# An antibody against an McjB domain, side chain by side chain

The surface this antibody covers combines the side chains and backbone edge of several strands, a loop bearing a leucine, and a pair of exposed aspartates. It belongs to a Microcin J25-processing protein McjB C-terminal domain-containing protein from unclassified Bacteroidota, and the sequence may be just one domain of it.

Target: MKYAIYKVFKVSPLERNFFFNAFFTSFFIRIKLIFVPFSKYSKKIGTLNVLPEKTIDFDEVLVANIKQAIRRSVKYSLWRNKCLEQSVTAKKMLQKRNVSSTIYFGVRKNDDKLEAHAWVKIGDTFVIGEKNHDAFTVVAFYT

Starting antibody Fv: VH: QVQLQQSGPELVRPGVSVKISCKGSGYTFSYYFMHWVKQSHAESLEWIGVIYPGNGKTNYNQKFKDKATMTVDISSSTAYLELARLTSEDSAIYYCARSVSSNLPFEYWGQGTLVTVSS VL: DIVMTQTPKFLLVSAGDKVTITCKASQSIGFLLTWYQQKPGQSPKLLIYYASNRYAGVPDRFTGSGYGTDFTFTISTVQAEDLAVYFCQQGFSGPQTFGGGTKVEIK

The two are predicted to dock like this:
């Protein structure tokens, strides 16, 4: 009880708002990915295959808060919340705050299996999915 | 402003090696793929390979695997192409080019480095 | 290796003419095709990526289309400054391969 109370008091009102935004956004994203054809949903993610602007000014604290909120929301989600869901969640959270970002969808063949990965960048900076992204072939991206 | 600045022209004798450089500026060097392209004639472009500076991993065109070595120095934001055991067939202009991913278009190109192998 | 067959090899046109260049891939590459322009004494420049997407700052007279194996690049109203060699490139499978180029000259 004391440790649980301490955790609640360590999280600022701002951090709580980011967490709940990530938590509920990822839930609705999961629902949409199950029930909505991606071709219809992808129009809300961004513009297909538009290369991002060369430089983008953004608040590094905002990006850190989004990363942490998504990481925390994964711990408590009762739904699938993998690289795809996390990346779409990050894209949506950035859109809500008028920050331009690009989500990439990649594939690779590994031992005759097709693997998929998704990641999000703001200009040069990775928000989600940096690990192993270099091993994938980009088949679509949305800015 | 993104720029790729290559080292100057090389005039070399057959059998020696040459190492050309490509310095990237105006972006985070370790987060973008660097390609090398050979231009033997005005209408002949050949992909040599790609290196990802973030982890040093390379993928070579098999044609160039025994000829070319790609390396990076992250601290100086510089990519290198070393060409071994040069022959007259290696005389060409060599370009570096940057992409967001290994298969995405090459948005930025260096000015090219002329390598001339004289007999 | 995926062979990119680019035609024609050479075009001599007047300013204001329409230029059409084609690339044919030896196997399907989806839409993973890029067009570059190389003016005399310069490095290649990106014009069109993923078959039809115009890169930022590229004039509207440059267009691309196609899917699978057959791709078309068009300059709707050619200008003197468009004198260059044009290359297609596939980004589907390694090694990434280029077409043989099309030299466009203005009379």

Nothing here is measured in a lab: the structures are predicted, and each effect is judged from the predicted interface.

Antibody residues carry VH or VL and are numbered sequentially along each chain, while unprefixed residues are the target's. Every mutant is built on, and compared with, the best design so far, called the parent.

## CDR-H3 and the neighboring loops

The first mutation is VH S102P, at a CDR-H3 serine that only grazes F136. With proline in place, the antibody is predicted to bind as before, so the parent stays. The ring rests against D134, while VH F33 picks up H133 and VH Y52 hydrogen-bonds to E130. These added contacts bring no evident benefit.

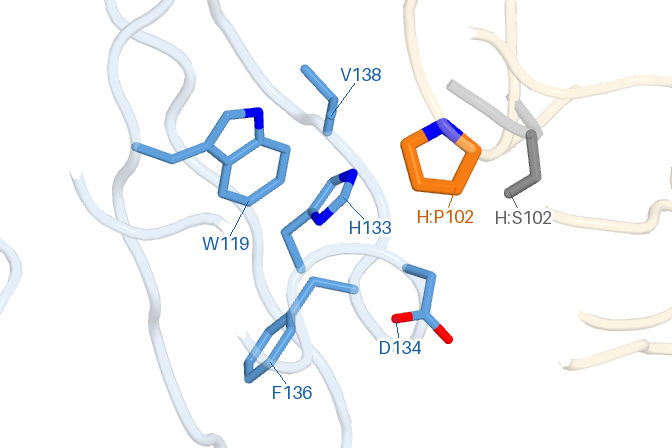
VH S102P near H133, D134 and F136, with the old side chain in gray, the new one in orange and target residues in blue. Only one of the repeated predictions is pictured each time, with dashes for its possible hydrogen bonds; the text goes by what most predictions agree on, which may be fewer bonds.

Next door, VH S101T changes a serine that lies against V138. In this mutant, the predicted hold on the target is unchanged, and serine is kept. Threonine's extra methyl group extends the contact to Y104, and VH F33 again reaches H133. There seems to be room for a branch here, but little reward.

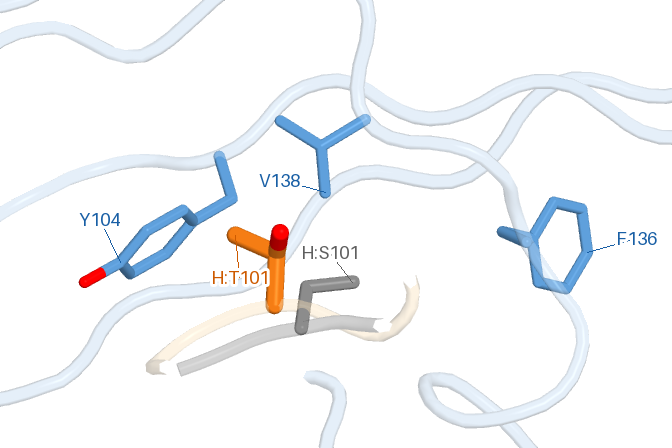
VH S101T beside Y104, F136 and V138.

Consider VH F33G, VL F31Q and VL Y50A together. VH F33 touches D134, VL F31 skims N49 and V139, and VL Y50 meets N49 and F141 while hydrogen-bonding to the V138 backbone. The combination sharply worsens predicted binding and is dropped. No reliable placement on the target emerges. Losing three aromatic rings probably strips away too much surface, though their individual shares are unknown.

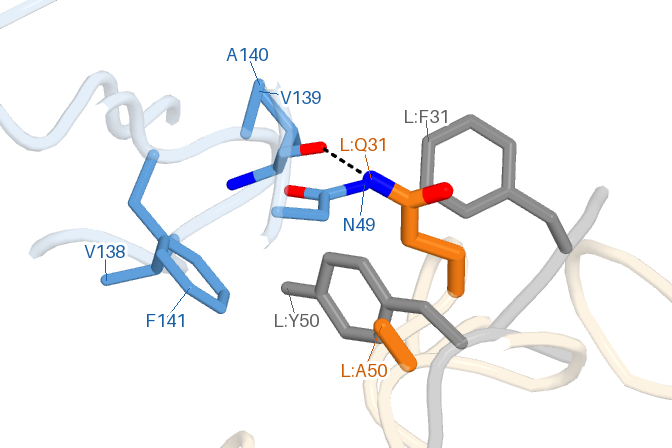
VL Y50A and VL F31Q with N49, V138, V139 and F141.

Next come VH Y52D, VH N55S and VH N103G. The tyrosine hydrogen-bonds to H133 and leans on it and D134, and VH N55 hydrogen-bonds to D134. VH N103 touches T137 and V138 and bonds to the latter's backbone. The prediction is a large loss of affinity, with no dependable pose, and the parent stands. A new carboxylate beside D134 could be repelled, while glycine gives up the side chain facing the strand.

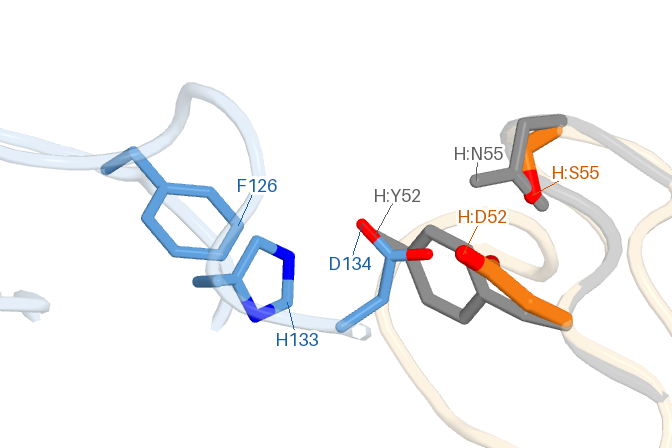
VH Y52D and VH N55S, overlaid on the parent's pose, near F126, H133 and D134.

VH S101G removes the side chain that meets V138. With this change, the antibody is expected to bind about as well as the parent, which is retained. Glycine makes no lasting target contact. Since serine, threonine and glycine all fare alike, this position probably contributes little.

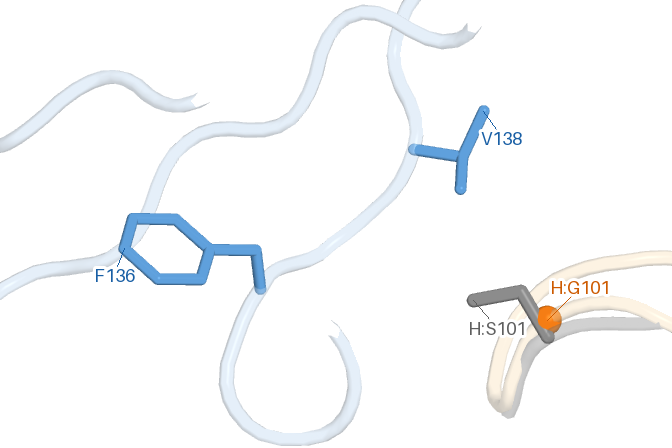
VH S101G beside F136 and V138.

## Around D124 and D134

VH Y31I replaces a CDR-H1 tyrosine lying against D124 and F126. In this mutant, the modelled hold is stronger, and it becomes the parent. Isoleucine touches the same residues, so the contacts alone don't explain the gain. A compact hydrophobic side chain may simply sit more comfortably beside F126.

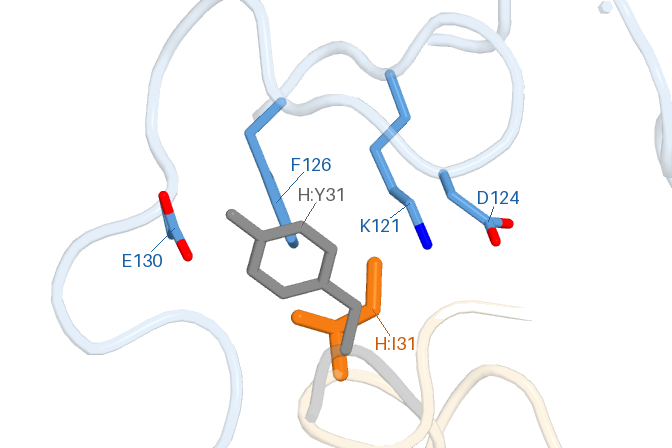
VH Y31I among K121, D124, F126 and E130.

Take VH Y52D, VH S101K and VH N103G, which alter the hydrogen bond to H133, a contact with V138 and the bond to V138's backbone, respectively. Together they make predicted binding much worse and are discarded. The complex has no well-defined arrangement. VH Y52D and VH N103G have now appeared in two such mutants, which casts suspicion on the pair without separating them or clearing the lysine.

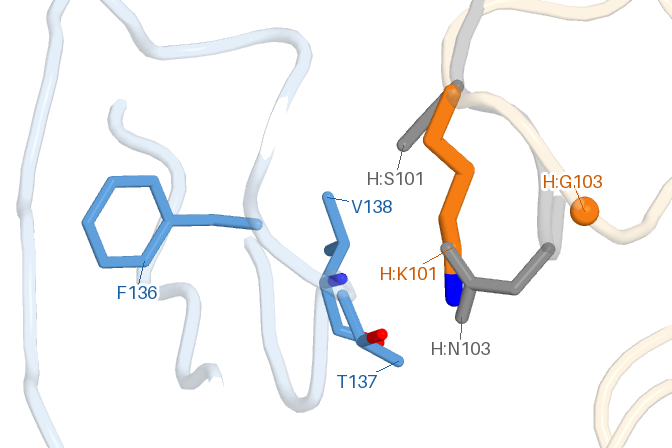
VH S101K and VH N103G, overlaid on the parent's pose, beside F136, T137 and V138.

The next mutant combines VH N55K, VH K57R, VH N103T and VL Y49Q. In the parent, VH N55 bonds to D134, VH K57 brushes it, and VH N103 bonds to the V138 backbone. The framework residue VL Y49 lies against N49 and L51 and hydrogen-bonds to their backbone. Computed affinity falls steeply, so none is kept. The pose becomes uncertain, plausibly because backbone hydrogen bonds are disturbed at separate sites at once.

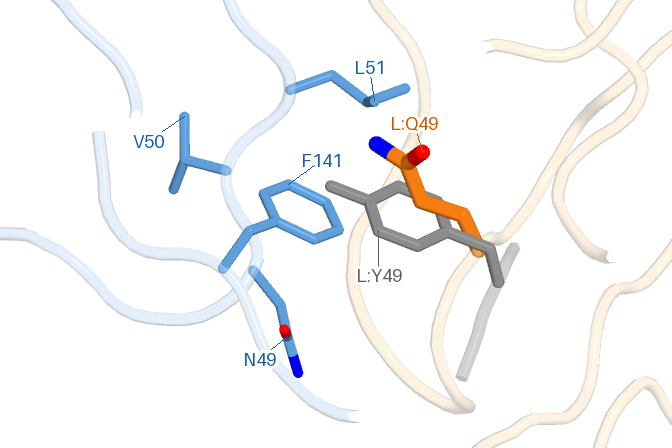
VL Y49Q with N49, V50, L51 and F141.

VH I31Y restores tyrosine beside D124 and F126, accompanied by VH F33Y at the D134 contact and VL F31I at a glancing contact with V139. With all three, the antibody is predicted to bind far more loosely, and the parent is unchanged. No convincing pose is found. The starting design docks with VH Y31, so the added hydroxyl at VH 33 or the lost ring at VL 31 probably contributes.

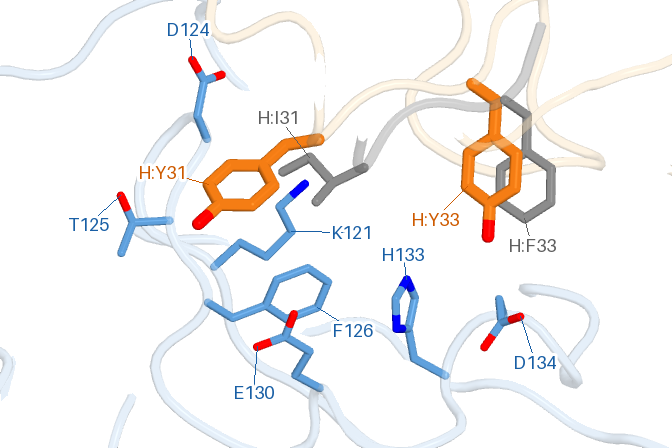
VH I31Y and VH F33Y near D124, F126, H133 and D134.

VH Y32V acts alone, on a tyrosine that rests against D124 and hydrogen-bonds to it. In this mutant, the predicted hold is far weaker, and tyrosine stays. The antibody no longer has a trustworthy position on the target. Valine is short and has no hydroxyl, which suggests that the tyrosine's reach, its bond to the carboxylate, or both help anchor CDR-H1.

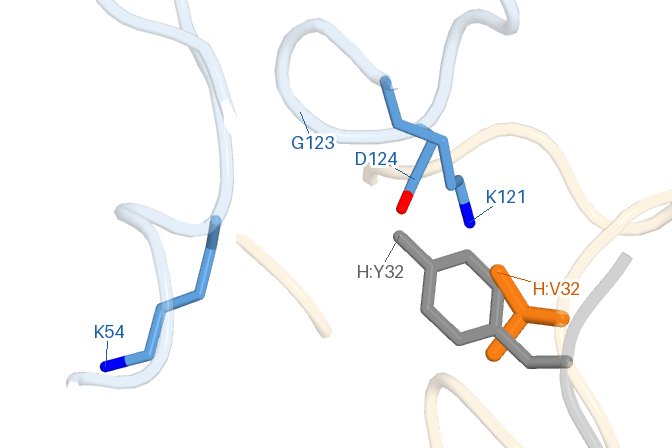
VH Y32V near K121, G123 and D124.

## The L51 loop and the rim of the site

Consider VH V100I, at a CDR-H3 valine touching Y104. It improves predicted binding and is carried forward. Isoleucine keeps Y104 and also reaches P52. One extra carbon probably fills a little hydrophobic space between those rings while preserving valine's branched shape.

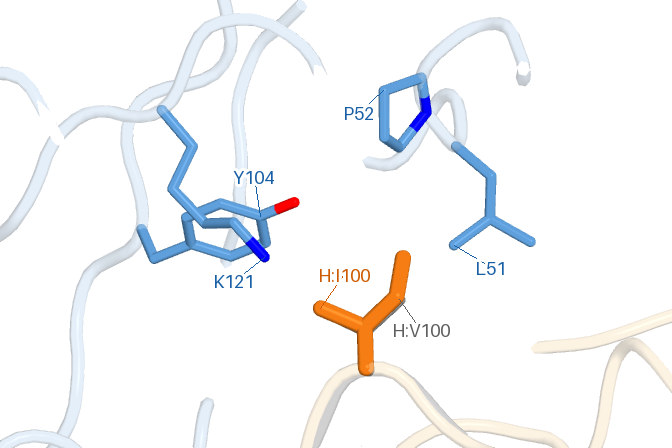
VH V100I among L51, P52, Y104 and K121.

VH N55K returns, now with VH E107Q, VL I29V and VL L32F. VH N55 bonds to D134, VH E107 touches L51, and neither VL residue has a steady target contact. The prediction is a gain of affinity, giving a new parent.

VH K55 forms a salt bridge with D134 and a hydrogen bond to N132, and VH K57 now pairs with D134 too. VH Q107 keeps L51 without placing a charge against it, VL F32 reaches V139, and VL V29 stays out of contact. Better charge matching and extra hydrophobic contact could both help, but the credit belongs to the set. Lysine at VH 55 is evidently tolerable, despite its earlier showing in other company.

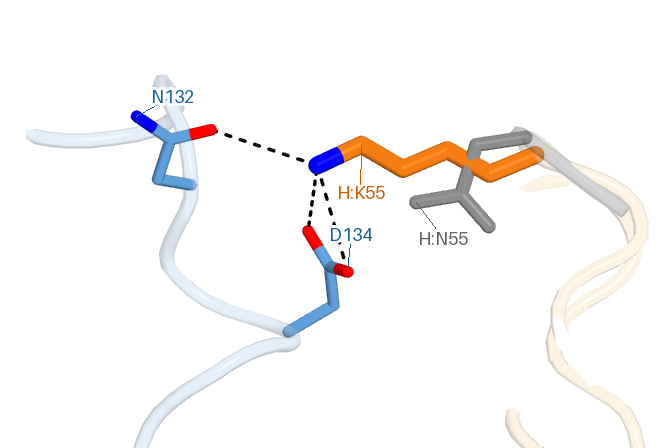
VH N55K beside N132 and D134.

VH Y32R, VL Y49R and VL Y55F change three tyrosines. The first bonds to D124, the second to the backbone of N49 and L51, and the third touches L51. With these in place, the antibody is expected to bind much more loosely, and the parent remains. No credible pose appears. Arginine might seem a natural partner for D124, but it differs from tyrosine in shape, and the other mutations prevent a separate verdict.

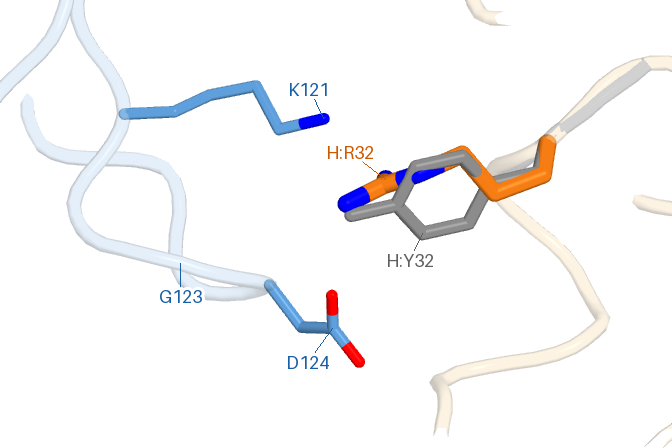
VH Y32R, overlaid on the parent's pose, near K121, G123 and D124.

Another mutant carries VH Y52N, VH Q107L, VL F32L and VL Y49V. The old residues meet H133 and D134, L51, V139, and the N49 and L51 backbone, respectively. Its modelled hold is far weaker, so it is set aside. The docking is again unresolved. Earlier parents manage with VL L32, which points toward the other changes, particularly the loss of hydrogen-bonding tyrosines.

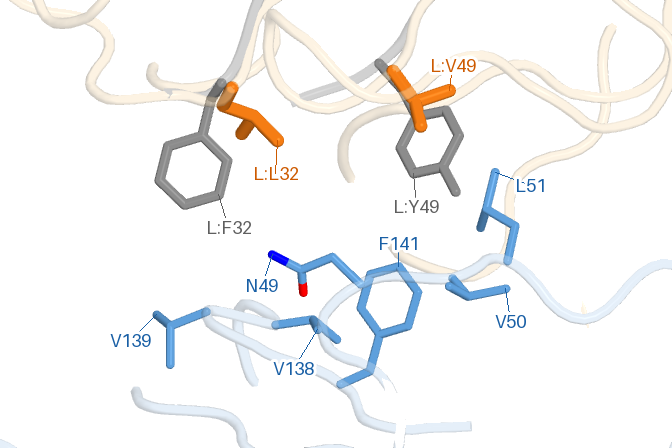
VL F32L and VL Y49V, overlaid on the parent's pose, with N49, L51, V139 and F141.

Now take VH L104I, VL Y50L, VL Y55A and VL A56L. VH L104 touches V138 and F141, VL Y50 bonds to the V138 backbone, VL Y55 meets L51, and VL A56 meets E53. The set greatly worsens predicted binding and is not kept.

VH I104 loses F141, and VL L50 still touches N49 and F141 but cannot make the hydrogen bond. VL A55 loses L51, while VL L56 only grazes E53. Elsewhere, VL Y49 gains contact with N49 and VH Y52 no longer leans on H133. The accumulated losses probably explain the decline.

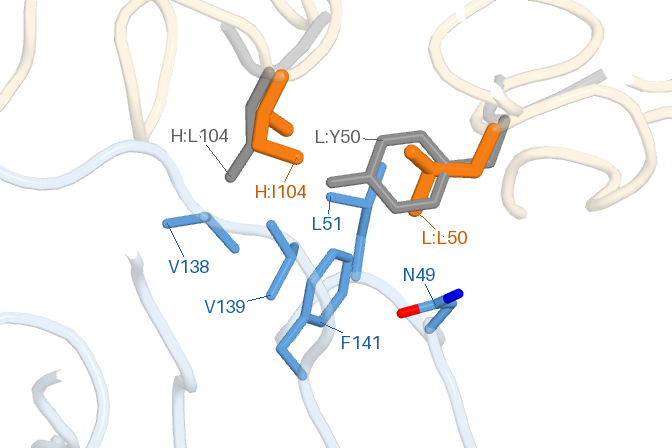
VL Y50L and VH L104I with N49, V138, V139 and F141.

VH P105T replaces a CDR-H3 proline that just brushes L51. The prediction is a large drop in affinity, and proline stays. Threonine has no steady target contact. VH S101 gains V138 and VL Y49 gains N49, but CDR-H2 loses the VH K55 bond to N132, the VH K57 salt bridge and VH Y52's packing against H133. Such distant effects suggest that proline shapes CDR-H3 and thereby helps seat the whole antibody.

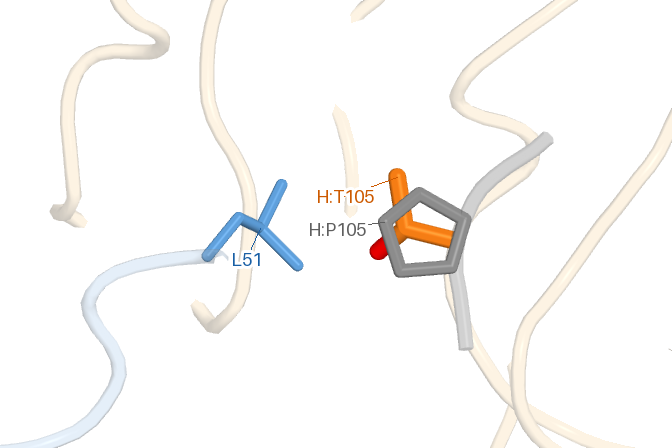
VH P105T beside L51.

VH S30R, VL F31Y and VL G91S all change residues with no steady target contact in the parent. With them in place, the antibody is predicted to bind more tightly, and all are kept. VH R30 forms a salt bridge with E130, and the new hydroxyl lets VL Y31 bond to the V139 backbone. VL S91 makes no lasting contact, while VL Y49 gains N49. The new polar links at the rim are a likely reason, though neither is tested alone.

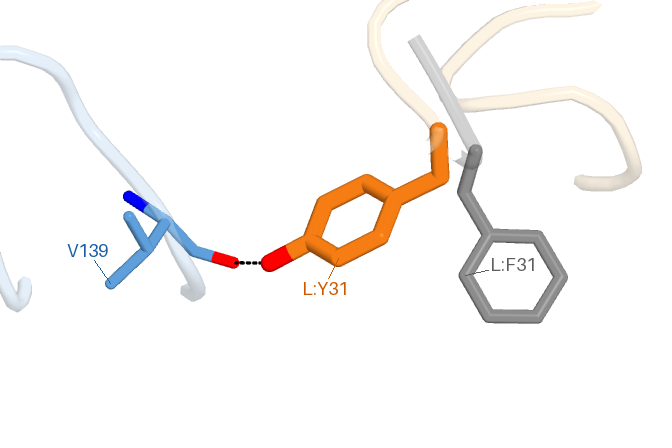
VL F31Y beside V139.

## The whole interface

That last mutant is the best design overall, with a confidently modelled interface and far better predicted binding than the start. It carries VH S30R, Y31I, N55K, V100I and E107Q, plus VL I29V, F31Y, L32F and G91S.

Final design: VH: QVQLQQSGPELVRPGVSVKISCKGSGYTFRIYFMHWVKQSHAESLEWIGVIYPGKGKTNYNQKFKDKATMTVDISSSTAYLELARLTSEDSAIYYCARSISSNLPFQYWGQGTLVTVSS VL: DIVMTQTPKFLLVSAGDKVTITCKASQSVGYFLTWYQQKPGQSPKLLIYYASNRYAGVPDRFTGSGYGTDFTFTISTVQAEDLAVYFCQQSFSGPQTFGGGTKVEIK

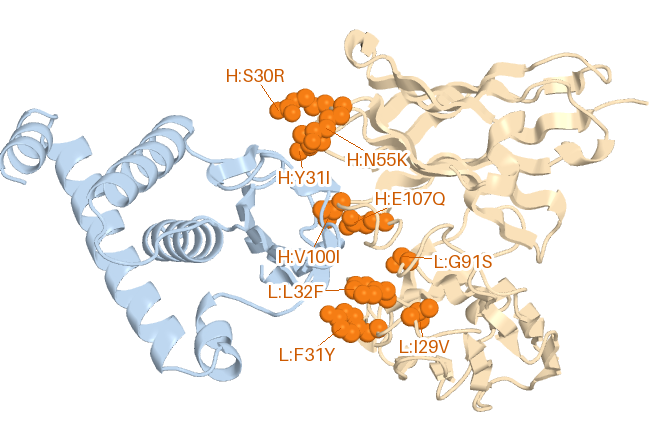
The final complex, with the target in pale blue, the antibody in pale orange and the side chains that differ from the start as orange spheres.

The predictions favor meeting the target's acidic residues in different ways. D124 takes hydrogen bonds from VH T28 and VH Y32, the tyrosine having the clearest individual support. E130 and D134 suit long, positive side chains at VH 30, 55 and 57, alongside aromatic VH F33 and VH Y52.

Exposed backbone is best served by hydrogen-bond donors: VH N103 and VL Y50 at V138, VL Y31 at V139, and VL Y49 along N49 and L51. Hydrophobic patches favor isoleucine at VH 31 and VH 100, each supported by a single mutation, with VH L104, VL F32 and VL Y55 covering F141, V139 and L51. VH 101 and 102 tolerate the small substitutions tried without gaining from them.

The predictions argue against shrinking VH Y32 or replacing VH P105, however slight the proline's own contact looks. With less certainty, since the evidence comes from combined mutations, they also disfavor stripping out the other interface aromatics, giving up VH N103, or placing negative charge beside D134.